A glutamate on one of the target's helices stood out at this site, because side chains from both antibody chains converged on it in the starting design. The target was a CopY family transcriptional regulator from an unclassified Streptomyces, possibly a single domain of it, and the binder was an antibody Fv. All structures and effects on binding described here came from a prediction model, and none from a laboratory test.

Target sequence: MADRTTGGAGHSRRRGRGALEAEMLGALRQASTPATVGWVQERLGGDLAYTTVMTILTRLHAKGAVVRERVGQSFQWTLISRGAP

Starting design: VH: QVQLQQPGTELVNPGASLKMSCKTSGYTFTRYFMHWVKQTPGQGLEWIGAIIPMEGKASYSQKFKGKATLTTDTSSSTAYMQLSSLTSEDSAVYYCARRGDSGFGYWGQGTSVTVSS VL: QIVLTQSPSSLAVSVGEKVTLSCKSSQSLFDSILNKNRLAWYQQKSGRSPKLLLHWASTRDSGVPDRFTGSGSGTDFTLTISSVKAEDLAVYYCQQSAPTPRTFGGGTKLEIK

Predicted structure:
Amino acid sequence: MADRTTGGAGHSRRRGRGALEAEMLGALRQASTPATVGWVQERLGGDLAYTTVMTILTRLHAKGAVVRERVGQSFQWTLISRGAP
Amino acid sequence: QVQLQQPGTELVNPGASLKMSCKTSGYTFTRYFMHWVKQTPGQGLEWIGAIIPMEGKASYSQKFKGKATLTTDTSSSTAYMQLSSLTSEDSAVYYCARRGDSGFGYWGQGTSVTVSS
Amino acid sequence: QIVLTQSPSSLAVSVGEKVTLSCKSSQSLFDSILNKNRLAWYQQKSGRSPKLLLHWASTRDSGVPDRFTGSGSGTDFTLTISSVKAEDLAVYYCQQSAPTPRTFGGGTKLEIK
């Protein structure tokens, strides 16, 4: 006899990508200088891997929400809406 | 499963340099910051700095700039801290630590450094 | 940098008693982007490394007994041990991660009578 009770917790225990994007944009808005992936990773908390943050920032760049600039071995990221005066 | 392994004790002379290791296992070393913390009986716990291997760039508390240098070796999944120009004030236990969700969820056992006269 | 002031410096209690430890921050630890307070609590037993108890002020780390609870927000935080056990003999530290540098409180030493 099969019991079809589904535990319908559709939400993950972690933030969704839309929530992470919003948090990253908020963090970049508050940053006083261009930010590195590592800085964003440390600011947001959670068990976020560096590559996850990189993937999302790259997506935001493709959408035109941020710009990136190579500085040494890493990229620095800034919010386009914080553009120069 | 996540393990951070540090040497237990180091006895060193004043004026010398010391490079201590934090060998990691149980996670992808390059994807997370490694933090370093100093502990003394009188000053408690002090954050020294952090490094993430993917960027190769460290950040430091102002107090430890010029004293500590953080590096990594990705081929051996090992983080290093070098302390320069040792004095008796550098006698302490030094921890490596990795963040979990927001706090330091993983700690090495600490390296007890004694700077003798 | 943010200064964390813990009180009391030490205390001694009997097994089964309730203990409340204070951590006060010189600046708010509330993160309006994350809607969370950036404070952690650690337990350190003699000769051992610190062990994370709570993060985000009130979230227990995995495996931490439910007699440990965290509360507070902004600048005032507490760690409560509802019924102290002999194994709770330790120094307890708070830590903020609101900005760099991360800073720790001076600790509270809990002794068992």

Numbering ran sequentially along each chain, without an antibody numbering scheme. The glutamate, target E42, formed salt bridges with heavy R99 and light R102. Heavy CDR-H1 and CDR-H2 met target Y50, CDR-H3 lay along the target's G45–G46–D47 loop, and light CDR-L1 reached target R43 and the helix carrying E23. Each mutant was made from, and compared with, the best design so far, called the reference.

As a result of heavy M54L, predicted affinity for the target was lost. The methionine, in CDR-H2, had rested against target Y50, and the mutant could not be placed on the target with confidence. Branched leucine may have followed the aromatic ring less well than flexible methionine.

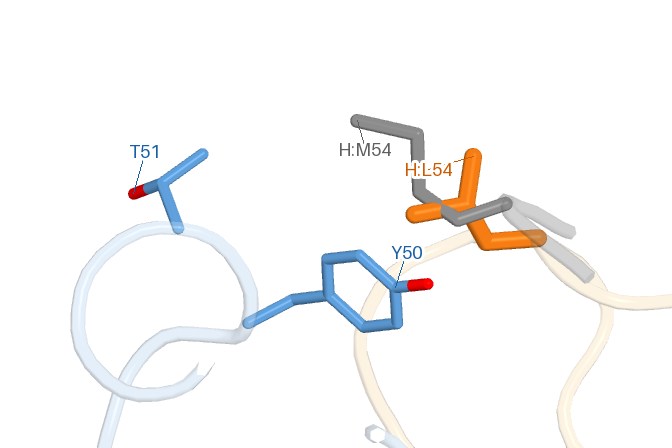
Heavy M54L near target Y50 and T51, with the old side chain gray, the new one orange and the target's residues blue. These views use one predicted model apiece and draw its polar contacts as dashes; the text goes by what most predictions agree on, which may be fewer bonds.

On the prediction, heavy D101S made binding stronger. In CDR-H3, the aspartate had packed on target G46 and hydrogen-bonded to its backbone, while serine kept only the bond between the two backbones. Fewer contacts did not explain a gain, but removing a negative charge near target D47 might have. This mutant became the reference.

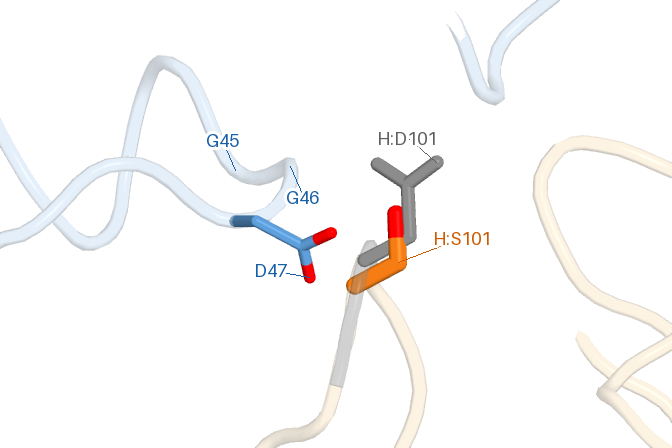
Heavy D101S beside target G45, G46 and D47.

With heavy R99K and heavy S101I together, the modelled hold on the target was far looser. The arginine had paired with target E42 and touched G45 and G46, and the serine had bonded to G46 through its backbone. No reliable arrangement emerged for the mutant. Isoleucine may have crowded the glycine loop, although the two edits could not be judged separately.

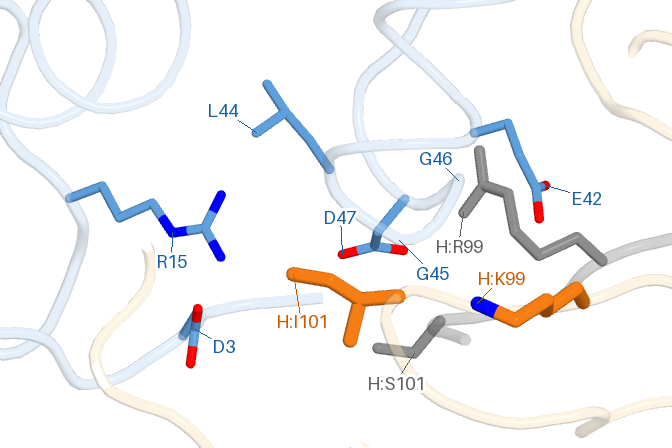
Heavy R99K and S101I with target E42 and the stretch from L44 to D47.

The mutant carrying heavy R31Y, H35F and E55D plus light R102H was predicted to bind far more loosely than the reference. Heavy H35 and light R102 had both engaged target E42, heavy R31 had touched Q41 and T51, and heavy E55 had bonded to Y50 and the backbone of V37 and G38. The new complex was too uncertain to read. Altering two partners of E42 at once was one plausible cause.

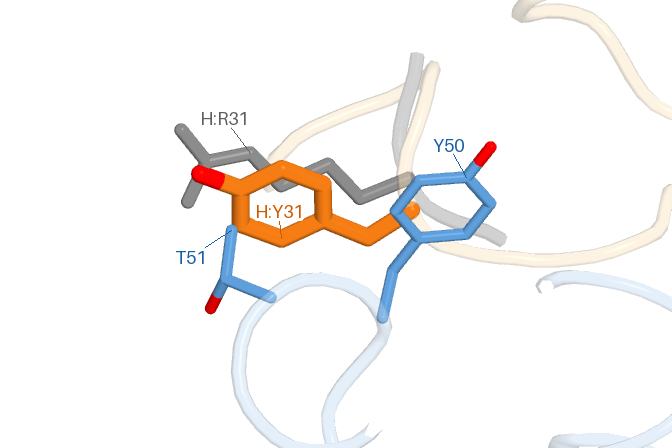
Heavy R31Y near target Y50 and T51, with the mutant laid onto the earlier design's pose.

Heavy F33A, E55I and R99G, combined with light I33L, cost a great deal of computed affinity. Heavy F33 had covered target G38 and E42, and light I33 had leaned on E23, G26 and Q30. The edits also removed the salt bridge of heavy R99 and the hydrogen-bonding group of heavy E55. The model settled on no docking, and the blame could not be divided.

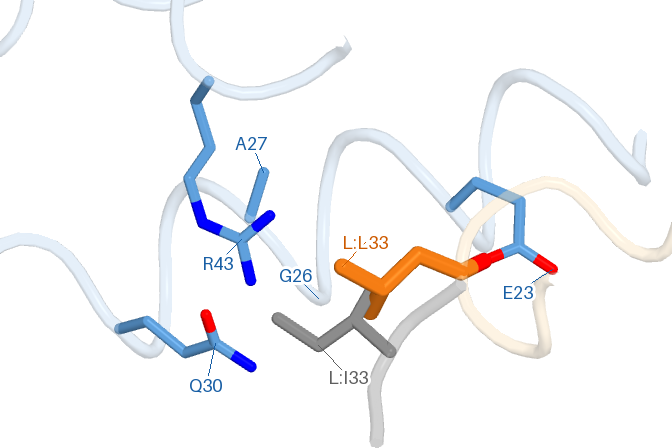
Light I33L beside target E23, G26, A27 and Q30.

According to the model, heavy R31K with heavy E55L made binding much weaker. Lysine kept the charge at position 31, whereas leucine could not reproduce the glutamate's hydrogen bonds to target V37, G38 and Y50. That made E55L the likelier cause, though it was not tested alone and the mutant yielded no trustworthy complex.

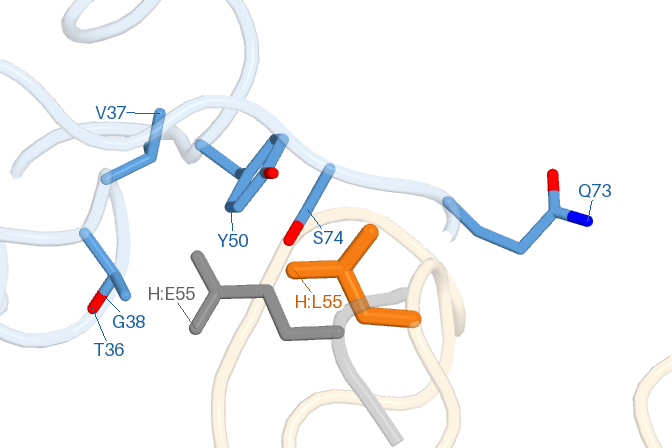
Heavy E55L near target T36, V37, G38 and Y50.

The edit light S32P left the predicted grip far looser. The serine had only grazed target Q30, so its contacts did not explain why the mutant lacked a dependable placement. Proline restricts the backbone and may have distorted CDR-L1, where the neighbouring light D31, I33 and L34 all touched the target.

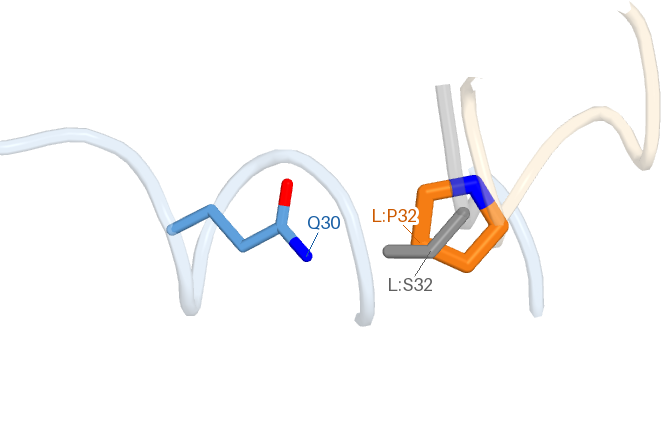
Light S32P near target Q30.

Heavy G100A paired with light D31S was probably much weaker than the reference, judging by the prediction. The glycine had just brushed target G46, and the aspartate had formed a salt bridge with target R43. With the mutant's position unresolved, either the lost charge pair or a less pliable CDR-H3 could have been responsible.

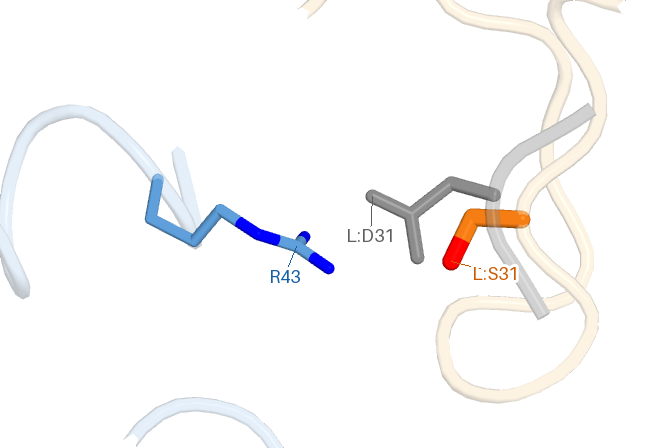
Light D31S near target R43, with the mutant laid onto the earlier design's pose.

As a result of heavy F33Q and heavy R99K, predicted affinity was gained. Phenylalanine had simply packed on target G38 and E42, but glutamine hydrogen-bonded to Q41 and the G38 backbone, which seemed to suit this polar helix face. Lysine preserved the salt bridge to E42, bonded to the G45 backbone and packed on G46. Nearby, heavy I52 gained contact with G38, while heavy S101 lost its bond to G46.

Neither edit could claim the credit alone, but both were carried into the new reference. Since lysine was acceptable here, the earlier loss with R99K and S101I pointed more toward the isoleucine.

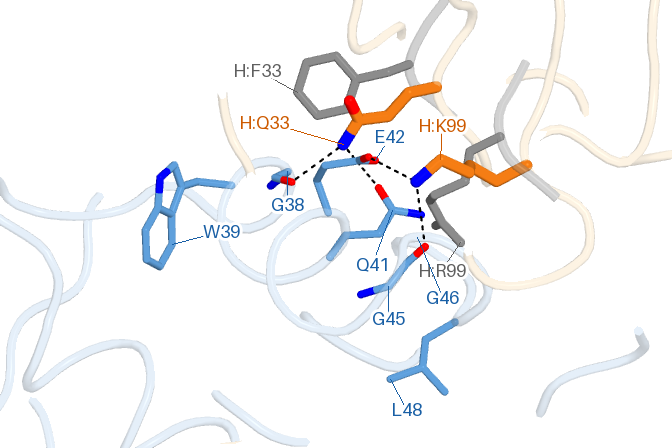
Heavy R99K and F33Q with target G38, Q41, E42, G45 and G46.

On this prediction, heavy S101T made binding weaker. Serine had made only glancing contact with target G45 and D47. Threonine packed on G46 and restored the backbone bond to it, and heavy R98 gained a salt bridge to D47. However, heavy E55 lost its contacts with target T36 and V37. The branched side chain may have shifted the binder, trading one region's fit for another's.

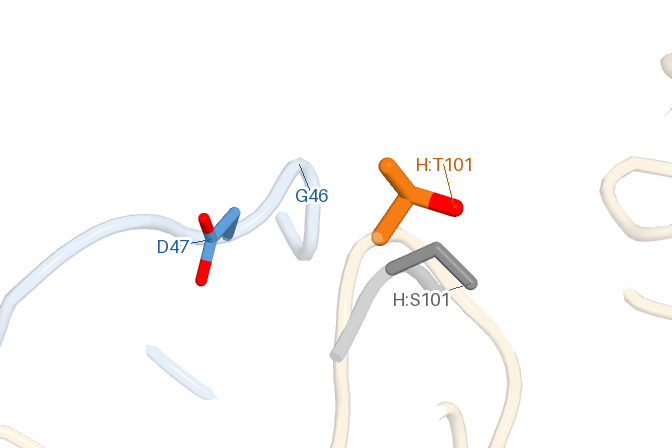
Heavy S101T beside target G46 and D47.

When light R102L was introduced, the computed hold became looser. This CDR-L3 arginine had packed on target E42 and formed a salt bridge with it, whereas leucine made no lasting contact. The glutamate apparently needed a polar partner able to reach it from this position.

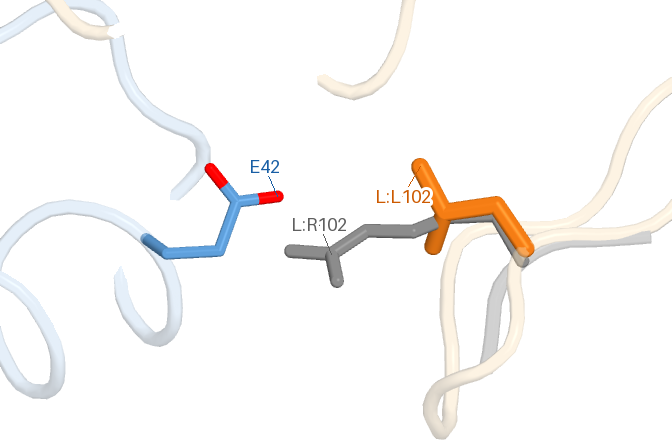
Light R102L near target E42.

Heavy R31D, I52V and S102G together with light R102Y were predicted to bind more tightly than the reference. Heavy D31 kept the arginine's contacts with target Q41, A49 and Y50, and added hydrogen bonds to T51 and the backbone of Y50 and T51. Heavy V52 still packed on G38 and Y50, while heavy G102 largely gave up the serine's contact with G45. Light Y102 packed on E42 and hydrogen-bonded to it, suggesting that a neutral donor could replace the salt bridge. All four edits entered the reference, with their individual shares unknown.

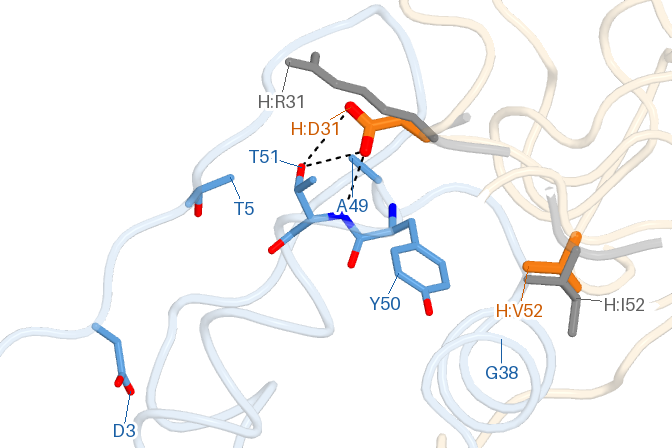
Heavy R31D and I52V with target G38, A49, Y50 and T51.

Heavy D31R with light L34Q, R38E and D61T brought a large loss of modelled affinity. Heavy D31 had bonded around target T51, light L34 had packed on E23 and L44, and light D61 had no persistent contact. Light R38 had donated hydrogen bonds to the backbone of E42 and R43, which glutamate could not do, even though its charge might have suited R43. No convincing complex was obtained to distinguish these effects.

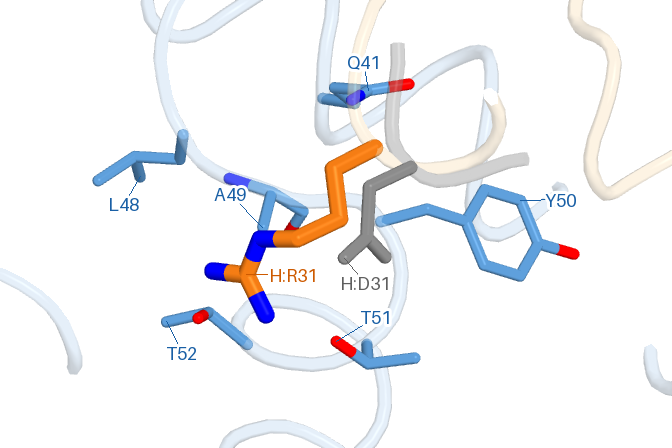
Heavy D31R near target Q41, A49, Y50 and T51, with the mutant laid onto the earlier design's pose.

By itself, heavy D31R made essentially no difference to predicted binding, and the reference was retained. Arginine gave up the aspartate's extra bonds around target T51 but kept the backbone bonds to Q41 and Y50 and the packing on A49. Those extra bonds therefore seemed to add little, and the preceding loss probably involved the light chain edits.

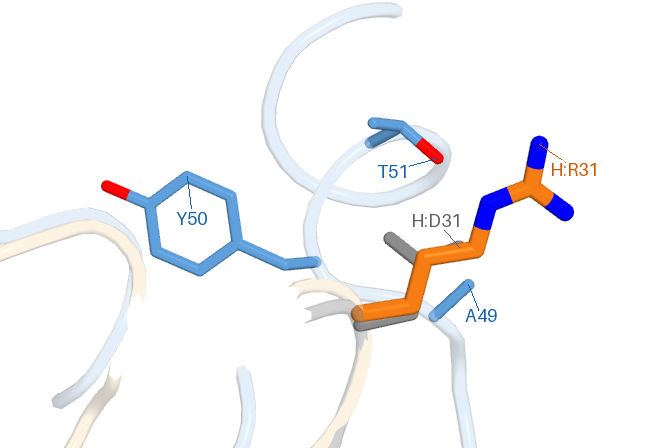
Heavy D31R beside target A49, Y50 and T51.

With heavy E55R and light W56D, the expected hold was looser. Arginine abandoned the glutamate's bonds to target G38 and Y50 and lay against S74 instead. In CDR-L2, tryptophan had covered target G45, and aspartate found no stable contact. Either loss could have mattered, since a backbone amide needs an acceptor and a glycine offers a flat surface for a ring.

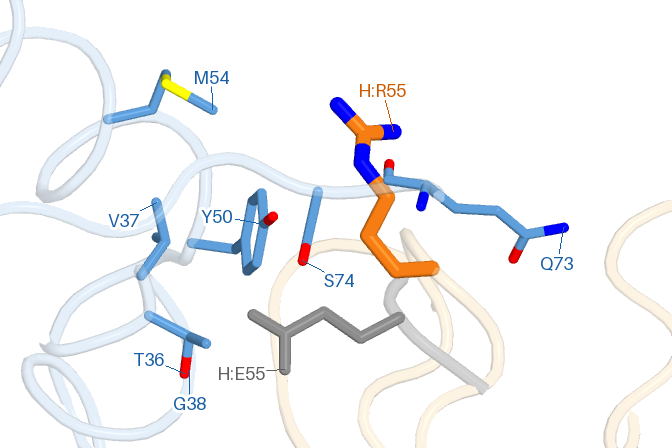
Heavy E55R near target G38, Y50 and S74.

Heavy K57R was probably indistinguishable from the reference in predicted binding, and was not kept. Lysine had skimmed target T36, and arginine skimmed T36 and S74. Exchanging one positive side chain for another at the rim apparently changed little.

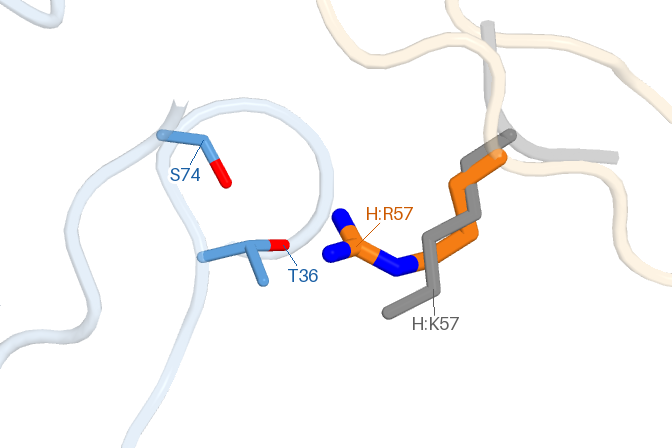
Heavy K57R near target T36 and S74.

The best design overall carried heavy R31D, F33Q, I52V, R99K, D101S and S102G with light R102Y. Its interface was modelled with confidence, and it was predicted to bind far better than the starting design.

Final design: VH: QVQLQQPGTELVNPGASLKMSCKTSGYTFTDYQMHWVKQTPGQGLEWIGAIVPMEGKASYSQKFKGKATLTTDTSSSTAYMQLSSLTSEDSAVYYCARKGSGGFGYWGQGTSVTVSS VL: QIVLTQSPSSLAVSVGEKVTLSCKSSQSLFDSILNKNRLAWYQQKSGRSPKLLLHWASTRDSGVPDRFTGSGSGTDFTLTISSVKAEDLAVYYCQQSAPTPYTFGGGTKLEIK

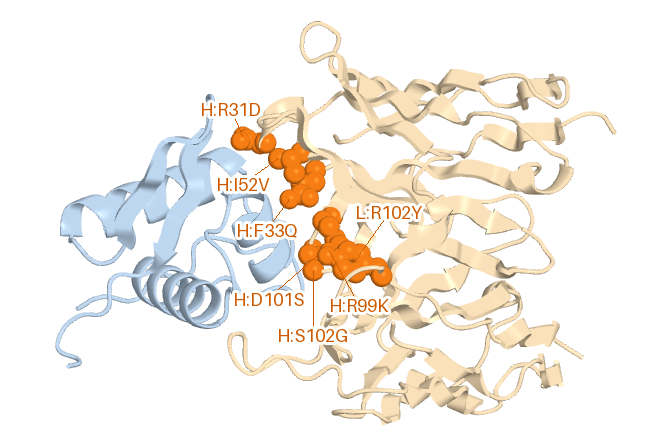
The final complex, with the target pale blue, the binder pale orange and the side chains that differ from the start as orange spheres.

The predictions favored giving target E42 a positive partner at heavy 99 and a long hydrogen-bond donor, tyrosine or arginine, at light 102. Around target G38, Q41 and Y50, the best design used glutamine at heavy 33, a small hydrophobic residue at heavy 52, methionine at heavy 54 and glutamate at heavy 55. Every mutant replacing that glutamate did worse, though always alongside other edits. Heavy 31 bonded largely through its backbone and accepted either aspartate or arginine.

Along the target's glycine loop, the model preferred a small, neutral, unbranched serine at heavy 101. It also favored keeping light D31 and R38 by target R43, light I33 and L34 by E23, and light W56 over G45, although none was tested singly. The edits to avoid, on these predictions, were leucine at heavy 54 or light 102, a branched side chain at heavy 101, and proline at light 32.